# Substitutions in a nanobody directed at a bacterial MGMT family protein

## Sequences and site

The target was an MGMT family protein from a Bryobacteraceae bacterium, possibly a single domain of it: MKLEEFRAIVRCIERGQVMTYAQVAAAAGYPTGARQVVWSLKACPPDVPWHRVVGKGLEVRLSGLPGLEQITRLELEGWRVRGRKLVRLEEESQSQLKAPRTTRRKNAAKTW

The starting binder was a nanobody (VHH): QVQLQESGGGLVQPGGSLRLSCAASGRTSGPYMHSWFRQAPGKEREFVAVANFGIGLTFYADSVQGRFTVSRDDAKNTVYLQMNSLKPEDTAVYYCAIIELNRYSEETIYWGQGTQVTVSA

Predicted complex (target, then binder):
Amino acid sequence: MKLEEFRAIVRCIERGQVMTYAQVAAAAGYPTGARQVVWSLKACPPDVPWHRVVGKGLEVRLSGLPGLEQITRLELEGWRVRGRKLVRLEEESQSQLKAPRTTRRKNAAKTW
Amino acid sequence: QVQLQESGGGLVQPGGSLRLSCAASGRTSGPYMHSWFRQAPGKEREFVAVANFGIGLTFYADSVQGRFTVSRDDAKNTVYLQMNSLKPEDTAVYYCAIIELNRYSEETIYWGQGTQVTVSA
Repeated sequence: MKLEEFRAIVRCIERGQVMTYAQVAAAAGYPTGARQVVWSLKACPPDVPWHRVVGKGLEVRLSGLPGLEQITRLELEGWRVRGRKLVRLEEESQSQLKAPRTTRRKNAAKTW
Repeated sequence: QVQLQESGGGLVQPGGSLRLSCAASGRTSGPYMHSWFRQAPGKEREFVAVANFGIGLTFYADSVQGRFTVSRDDAKNTVYLQMNSLKPEDTAVYYCAIIELNRYSEETIYWGQGTQVTVSA
């Protein structure tokens, strides 16, 4: 069982970052094991940041209270969630490519 | 995109050491992790190690803990797997991977082609 390997990989996800279930499975050498990743995170120890693992397209797949908890934690870590999808401002994406504000956003300057 | 090339494999006696290299060409557009895994013929792929060098975290499979170490040389864009106290059961093709974080696309995992490690008397 790859339970502990999936959890170990998830522990390496930094605050403000996310992986998909498929990426966690692939990083453990099981690229078809996304369902097993989901299972491994349902009852994981509290130090495993399960909320940083989302579905394809950066979508929250959990429903009900666990889904609400996941969204809440992600927003506290700097994500914006619209419906189920994690949204990142293009300016934040571009901050990895440049220092000053780009013109693709019309509002106040934001550099990272 | 990123292309990965493993090197440093070979034949070694039990108790010996090898250092594998995973050289990357190209750049990711954001944060990433490195992973090492291995596969012996006819067996499933086996996790070896994962590292997020940006935050200084690594994890190792129990079977290699204390014997293998992952490190990075940023100047060479290369990650290393130092393998000490090698055992016959470490014989496998070793692969490295880069996993880009925070990406909407599923095509965000890059794989090397592997390097053979053989541990035999």

Residues are numbered sequentially along each chain, without an antibody numbering scheme. All structures and effects on binding described here were predicted by computation, and none was measured at the bench.

In the starting model, the nanobody covered two helical stretches of the target, one bearing Ala8, Ile9 and Cys12, the other Gln23, Ala26 and Ala27. These largely nonpolar surfaces met CDR1, CDR2, the base of CDR3 and several framework residues. The rest of CDR3 ran along the target loop containing Gln17, Val18 and Met19 and reached toward Leu58, Trp79 and Arg88. Each step was compared with the incumbent, the best design up to that point.

## P31S

The CDR1 substitution P31S was predicted to be deleterious. Pro31 had rested against target Gln17, whereas serine formed a hydrogen bond with it, and the nanobody settled into a different position. Proline restricts its own backbone, so the new bond may have been poor compensation for a more flexible loop.

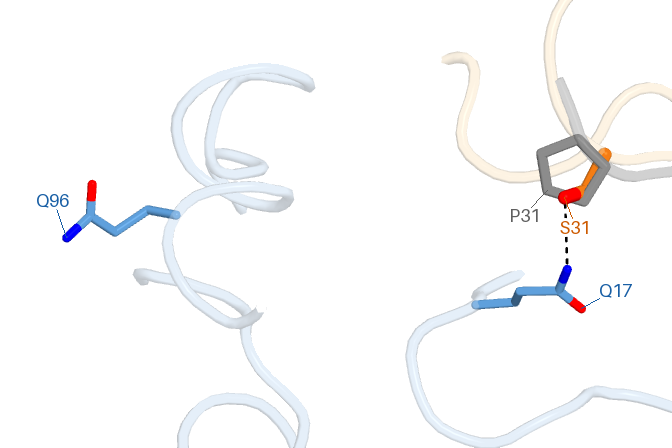
P31S beside target Gln17 and Gln96, with the old side chain in gray, the new one in orange and target residues in blue. Dashes in these pictures mark polar contacts in a single prediction; only those that persist from model to model count as bonds in the text.

## M33W

With M33W, also in CDR1, the nanobody was expected to be a much weaker binder. Met33 had lain against target Cys12, Ile13 and Met19, and the tryptophan variant could not be placed reliably on the target. A flexible methionine can adapt to such a nonpolar patch, while the rigid indole was probably too bulky.

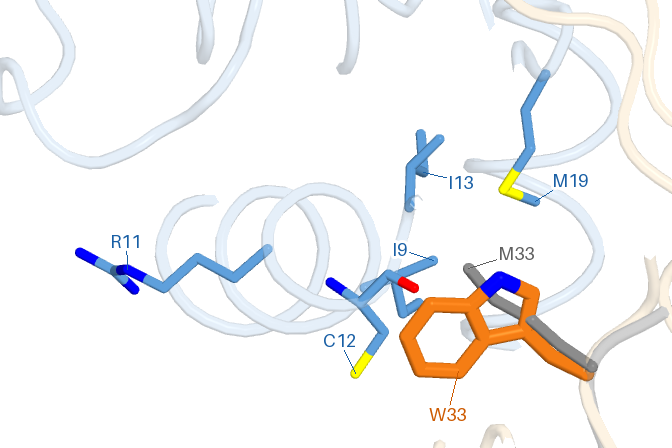
M33W laid onto the earlier design's pose, with target Ile9, Arg11, Cys12, Ile13 and Met19.

## L101T

In CDR3, L101T was predicted to be strongly deleterious. Leu101 had contacted target Gln17 and Met19, but with threonine no dependable binding arrangement emerged. The shorter, more polar side chain presumably could not cover Met19 as leucine had.

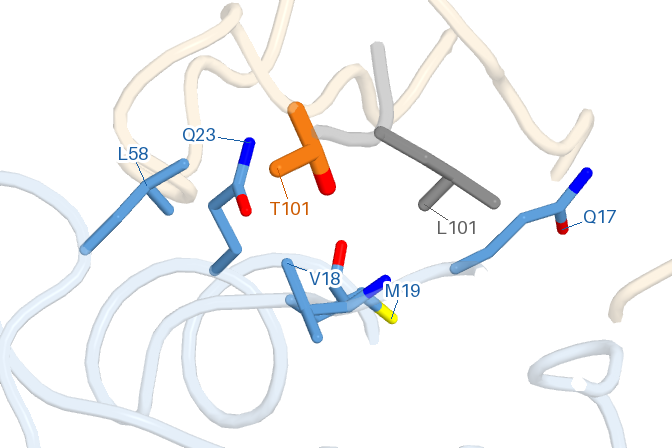
L101T laid onto the earlier design's pose, with target Gln17, Val18, Met19, Gln23 and Leu58.

## N102Q

The neighboring substitution N102Q was also expected to give a far weaker binder. Asn102 had hydrogen-bonded to the backbone of target Val18 through both its main chain and its side chain, while touching Gln17, Trp79 and Arg88. Glutamine left the placement of the nanobody uncertain. It offers the same amide one methylene farther out, which suggests that reach mattered here.

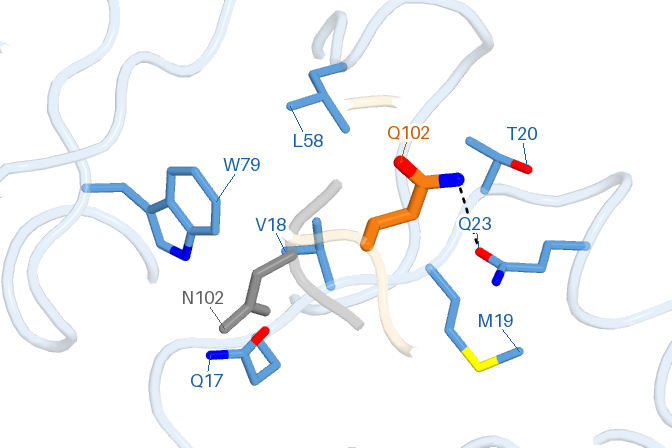
N102Q with target Gln17, Val18, Met19, Thr20, Gln23, Leu58 and Trp79.

## L57K

The CDR2 substitution L57K was predicted to be strongly beneficial, and it became the incumbent. Leu57 had touched only target Cys12. Lysine kept that contact and added a hydrogen bond to the backbone of Arg11 and a salt bridge with Glu14. It appears to have suited this helix end because its aliphatic stem could stand in for leucine while its amine reached polar partners.

Elsewhere, binder Asn52 gained a hydrogen bond to target Gln17, binder Asn102 gained one to the Gly16 backbone, and binder Glu44 paired with target Lys2. Binder Tyr104 lost its bond to the Leu86 backbone.

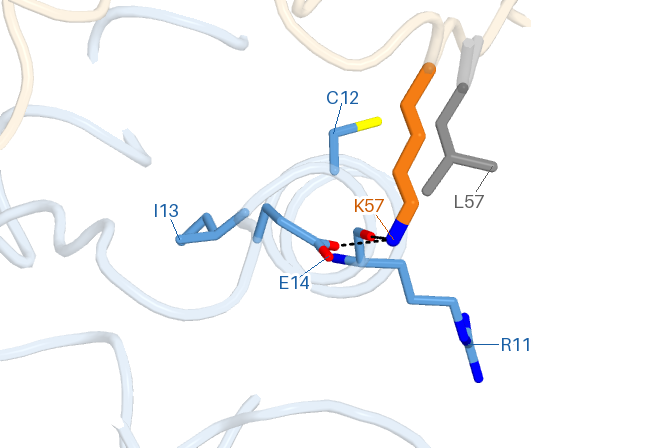
L57K with target Arg11, Cys12, Ile13 and Glu14.

## S35L

Added to the L57K design, S35L in CDR1 was predicted to be neutral and was not kept. Leucine preserved the contact with target Ala27 but could not replace the serine's hydrogen bond to its backbone. The nanobody moved, bringing its Val2, Ala24 and Gly26 against the target's terminal Trp112 and giving up contacts with Lys2, Glu5 and Gln23. Gains and losses may have canceled.

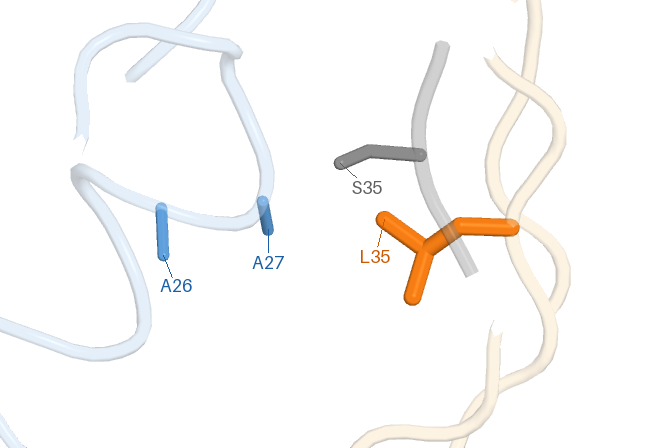
S35L with target Ala26 and Ala27.

## N102R

A much weaker binder was expected from N102R. The asparagine's hydrogen bonds to the backbone of target Gly16 and Val18 disappeared, and the arginine lay against target Arg88 instead. Repulsion between the positive charges may have compounded the loss, which a new bond from binder Thr108 to target Gln23 did not offset.

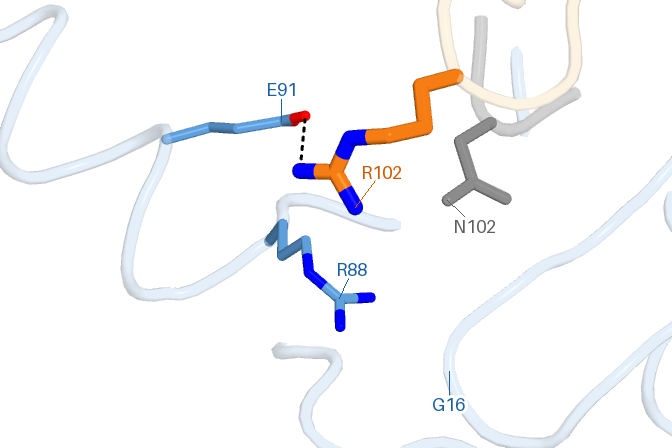
N102R with target Gly16, Arg88 and Glu91, the old binder laid onto the new pose.

## F59M

In CDR2, F59M was predicted to be neutral, leaving the incumbent in place. Phe59 had contacted target Ala8, and methionine reached both Ala8 and Cys12, so this helix face seemed to accept either hydrophobic side chain. The salt bridge from binder Glu44 to target Lys2 was again lost without a net penalty, suggesting that it contributed little.

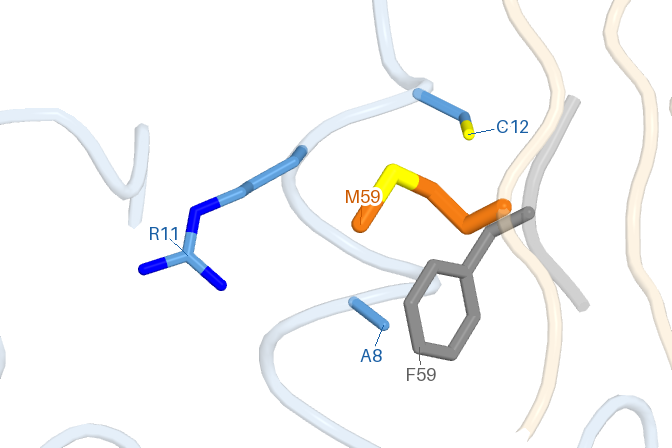
F59M with target Ala8, Arg11 and Cys12.

## Y104E

The CDR3 substitution Y104E was likewise predicted to be neutral and was set aside. Tyrosine had lain against target Leu58, Leu86 and Val87, whereas glutamate touched Gly57 and Leu58 and formed a salt bridge with Lys85. On a surface offering both nonpolar and basic groups, an ion pair could apparently substitute for the ring's contacts.

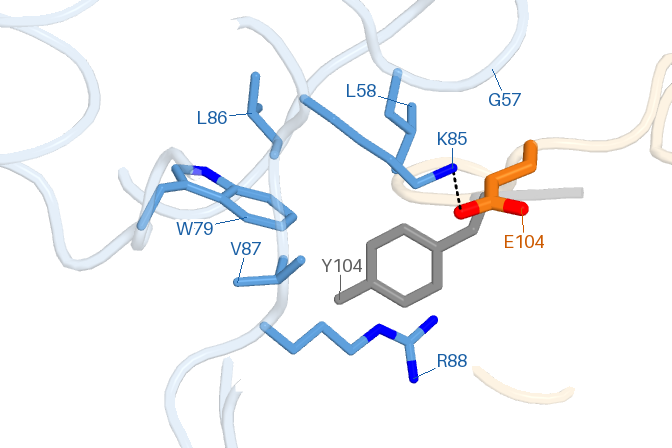
Y104E with target Gly57, Leu58, Trp79, Lys85, Leu86, Val87 and Arg88.

## N102K

N102K was predicted to be highly deleterious. Where asparagine had bonded to the Gly16 and Val18 backbone, lysine found no consistent partner on the target. Binder Pro31 and Asn52 also lost hold of target Gln17, so the disturbance seems to have spread to the other CDRs.

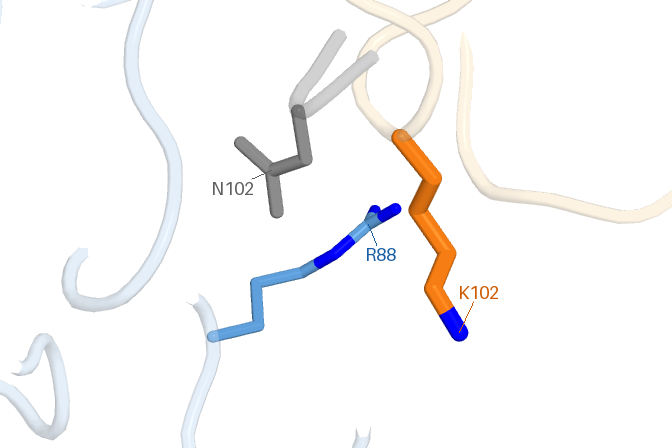
N102K with target Arg88, the old binder laid onto the new pose.

## N102W

The N102W variant was expected to be a far weaker binder. Tryptophan only grazed target Gln17 and reproduced none of the asparagine's hydrogen bonds. The nanobody was displaced, and its Ile99 separated from target Gln23. A large ring evidently made a poor replacement for a compact polar group.

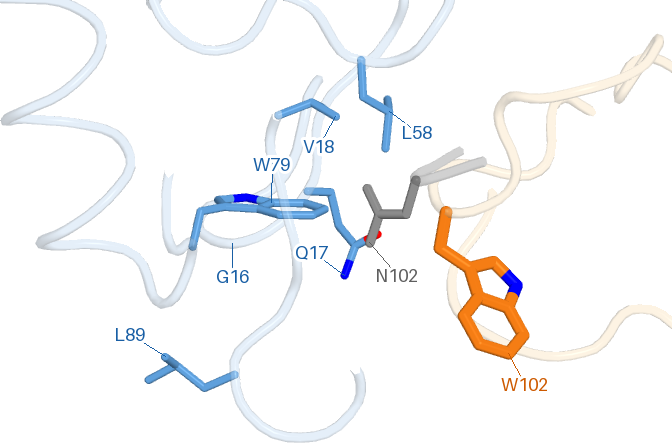
N102W with target Gly16, Gln17, Val18, Leu58, Trp79 and Leu89.

## E100T

For E100T in CDR3, the predicted effect was strongly deleterious. The backbone of Glu100 had hydrogen-bonded to target Gln23, but threonine made no lasting contact. The nanobody moved, gaining contacts with target Arg11 and Cys12 and losing those made by its Ser35 and Phe47 at Ala27 and Ala28. Since the original bond came from the main chain, the contacts do not directly explain the side chain's role; the β-branched threonine may have reshaped the loop.

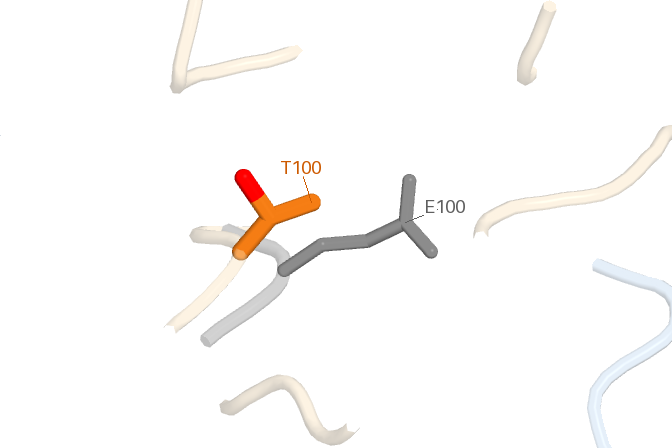
E100T, the old binder laid onto the new pose, with no target residue close enough to be drawn.

## N102S

N102S was predicted to give a much weaker binder. Serine made only marginal contact with target Val18, and the hydrogen bonds to Gly16 and Val18 were gone, as was that between binder Asn52 and target Gln17. Being small and polar was seemingly insufficient without the amide's length and geometry.

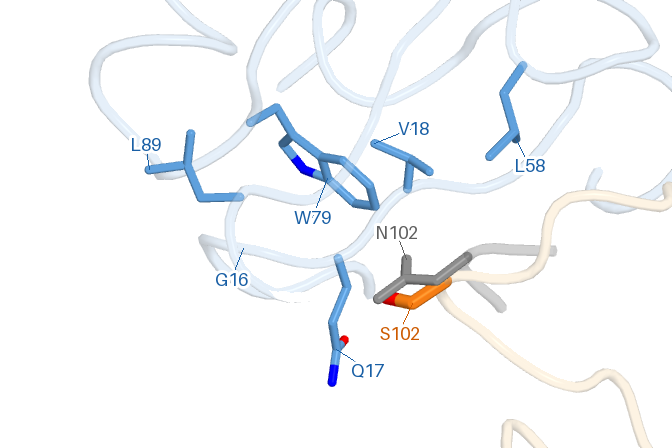
N102S with target Gly16, Gln17, Val18, Leu58, Trp79 and Leu89.

## N102G

Removing the side chain with N102G was predicted to be severely deleterious as well. Glycine retained the main-chain hydrogen bond with target Val18 but lost the side-chain bonds and the contacts with Gln17 and Trp79. With no other contacts changing, this was the clearest indication that the asparagine side chain itself mattered, although glycine's flexibility may also have contributed.

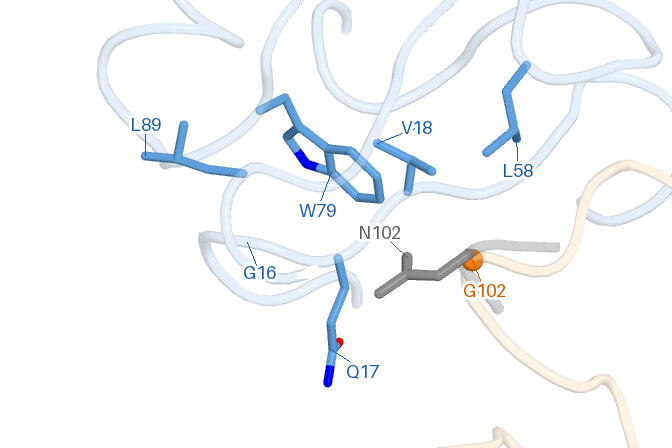
N102G with target Gly16, Gln17, Val18, Leu58, Trp79 and Leu89.

## E107M

With E107M in CDR3, the nanobody was expected to be a stronger binder, and this variant replaced the incumbent. Glu107 had hydrogen-bonded to target Thr20, whereas methionine lay against Gln23. An uncharged side chain may be less costly to bury against that helix.

The nanobody also repositioned. Its Ala24 and Gly26 engaged target Trp112 and its Arg27 met Thr111, while its Met33 left Met19 and its Ser35 lost the bond to Ala27. Similar Trp112 contacts had accompanied the neutral S35L, so they may not explain the gain alone.

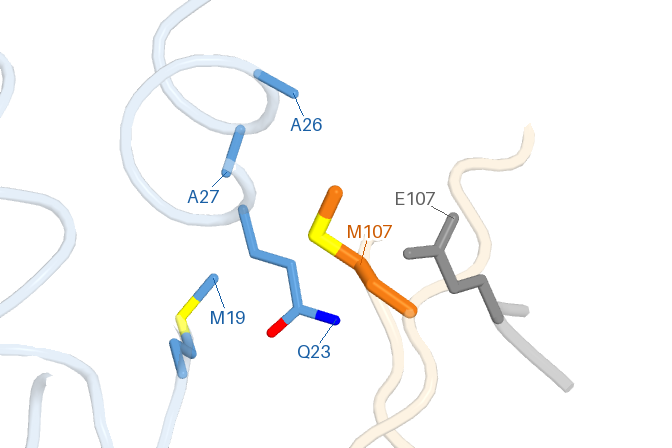
E107M with target Met19, Gln23, Ala26 and Ala27, the old binder laid onto the new pose.

## R103Q

Made in the L57K/E107M design, the CDR3 substitution R103Q was predicted to be neutral and was not adopted. Arg103 had formed a salt bridge with target Glu90 and a main-chain hydrogen bond to Arg88, whereas glutamine only brushed Arg88. The lost contacts do not account for the unchanged outcome, though exposed ion pairs often contribute little.

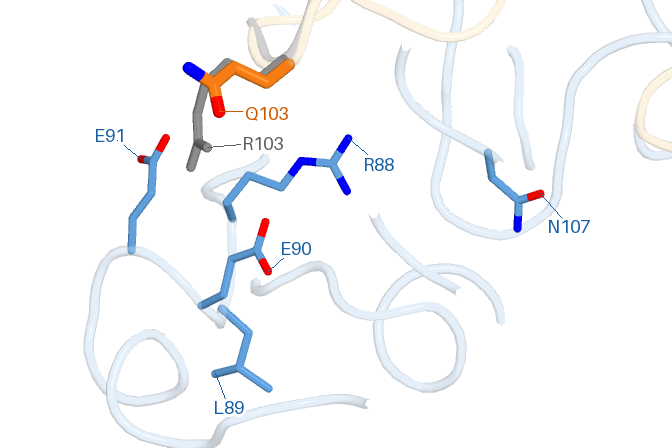
R103Q with target Arg88, Leu89, Glu90, Glu91 and Asn107.

## The resulting design

The best design overall carried L57K/E107M and was expected to be a much stronger binder than the starting nanobody: QVQLQESGGGLVQPGGSLRLSCAASGRTSGPYMHSWFRQAPGKEREFVAVANFGIGKTFYADSVQGRFTVSRDDAKNTVYLQMNSLKPEDTAVYYCAIIELNRYSEMTIYWGQGTQVTVSA

Its interface was modeled with confidence. It retained both target helices and extended to the C-terminal Lys110, Thr111 and Trp112, which met CDR1 and nearby binder residues. Notably, Glu100, Asn102 and Lys57 were not among the binder's contacts in this model, so the explanations for those positions rest on the earlier arrangement.

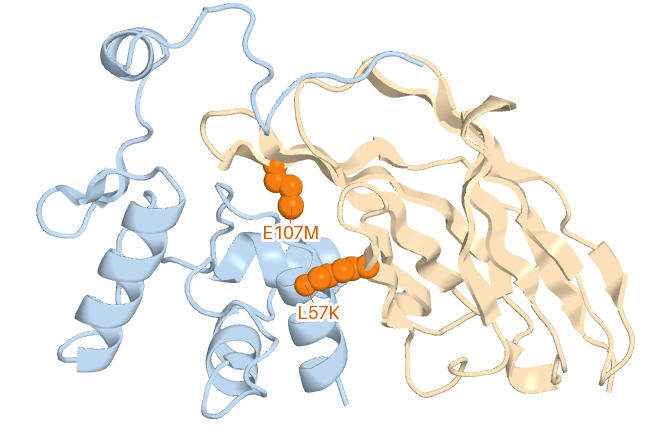
The whole final complex, with the target in pale blue, the binder in pale orange and the side chains that differ from the start as orange spheres.

## What the target asks of a binder

The predictions favored nonpolar coverage of the target's helices and Met19, combined with well-placed polar groups at the adjoining loop. On the binder, this meant a flexible methionine at position 33 against target Cys12 and Ile13, leucine at 101 against Met19, methionine at 107 against Gln23, and phenylalanine or methionine at 59 against Ala8. Lysine at 57, modeled beside target Glu14 when introduced, gave the largest predicted gain. Position 102 favored asparagine over all the longer, shorter, basic and aromatic alternatives tried, probably because its amide fitted the backbone of target Gly16 and Val18.

Binder positions 35, 103 and 104 each tolerated the one substitution tried, without predicted benefit. The predictions argued against replacing Asn102, and against serine at 31, a bulky tryptophan at 33 and threonine at 100 or 101.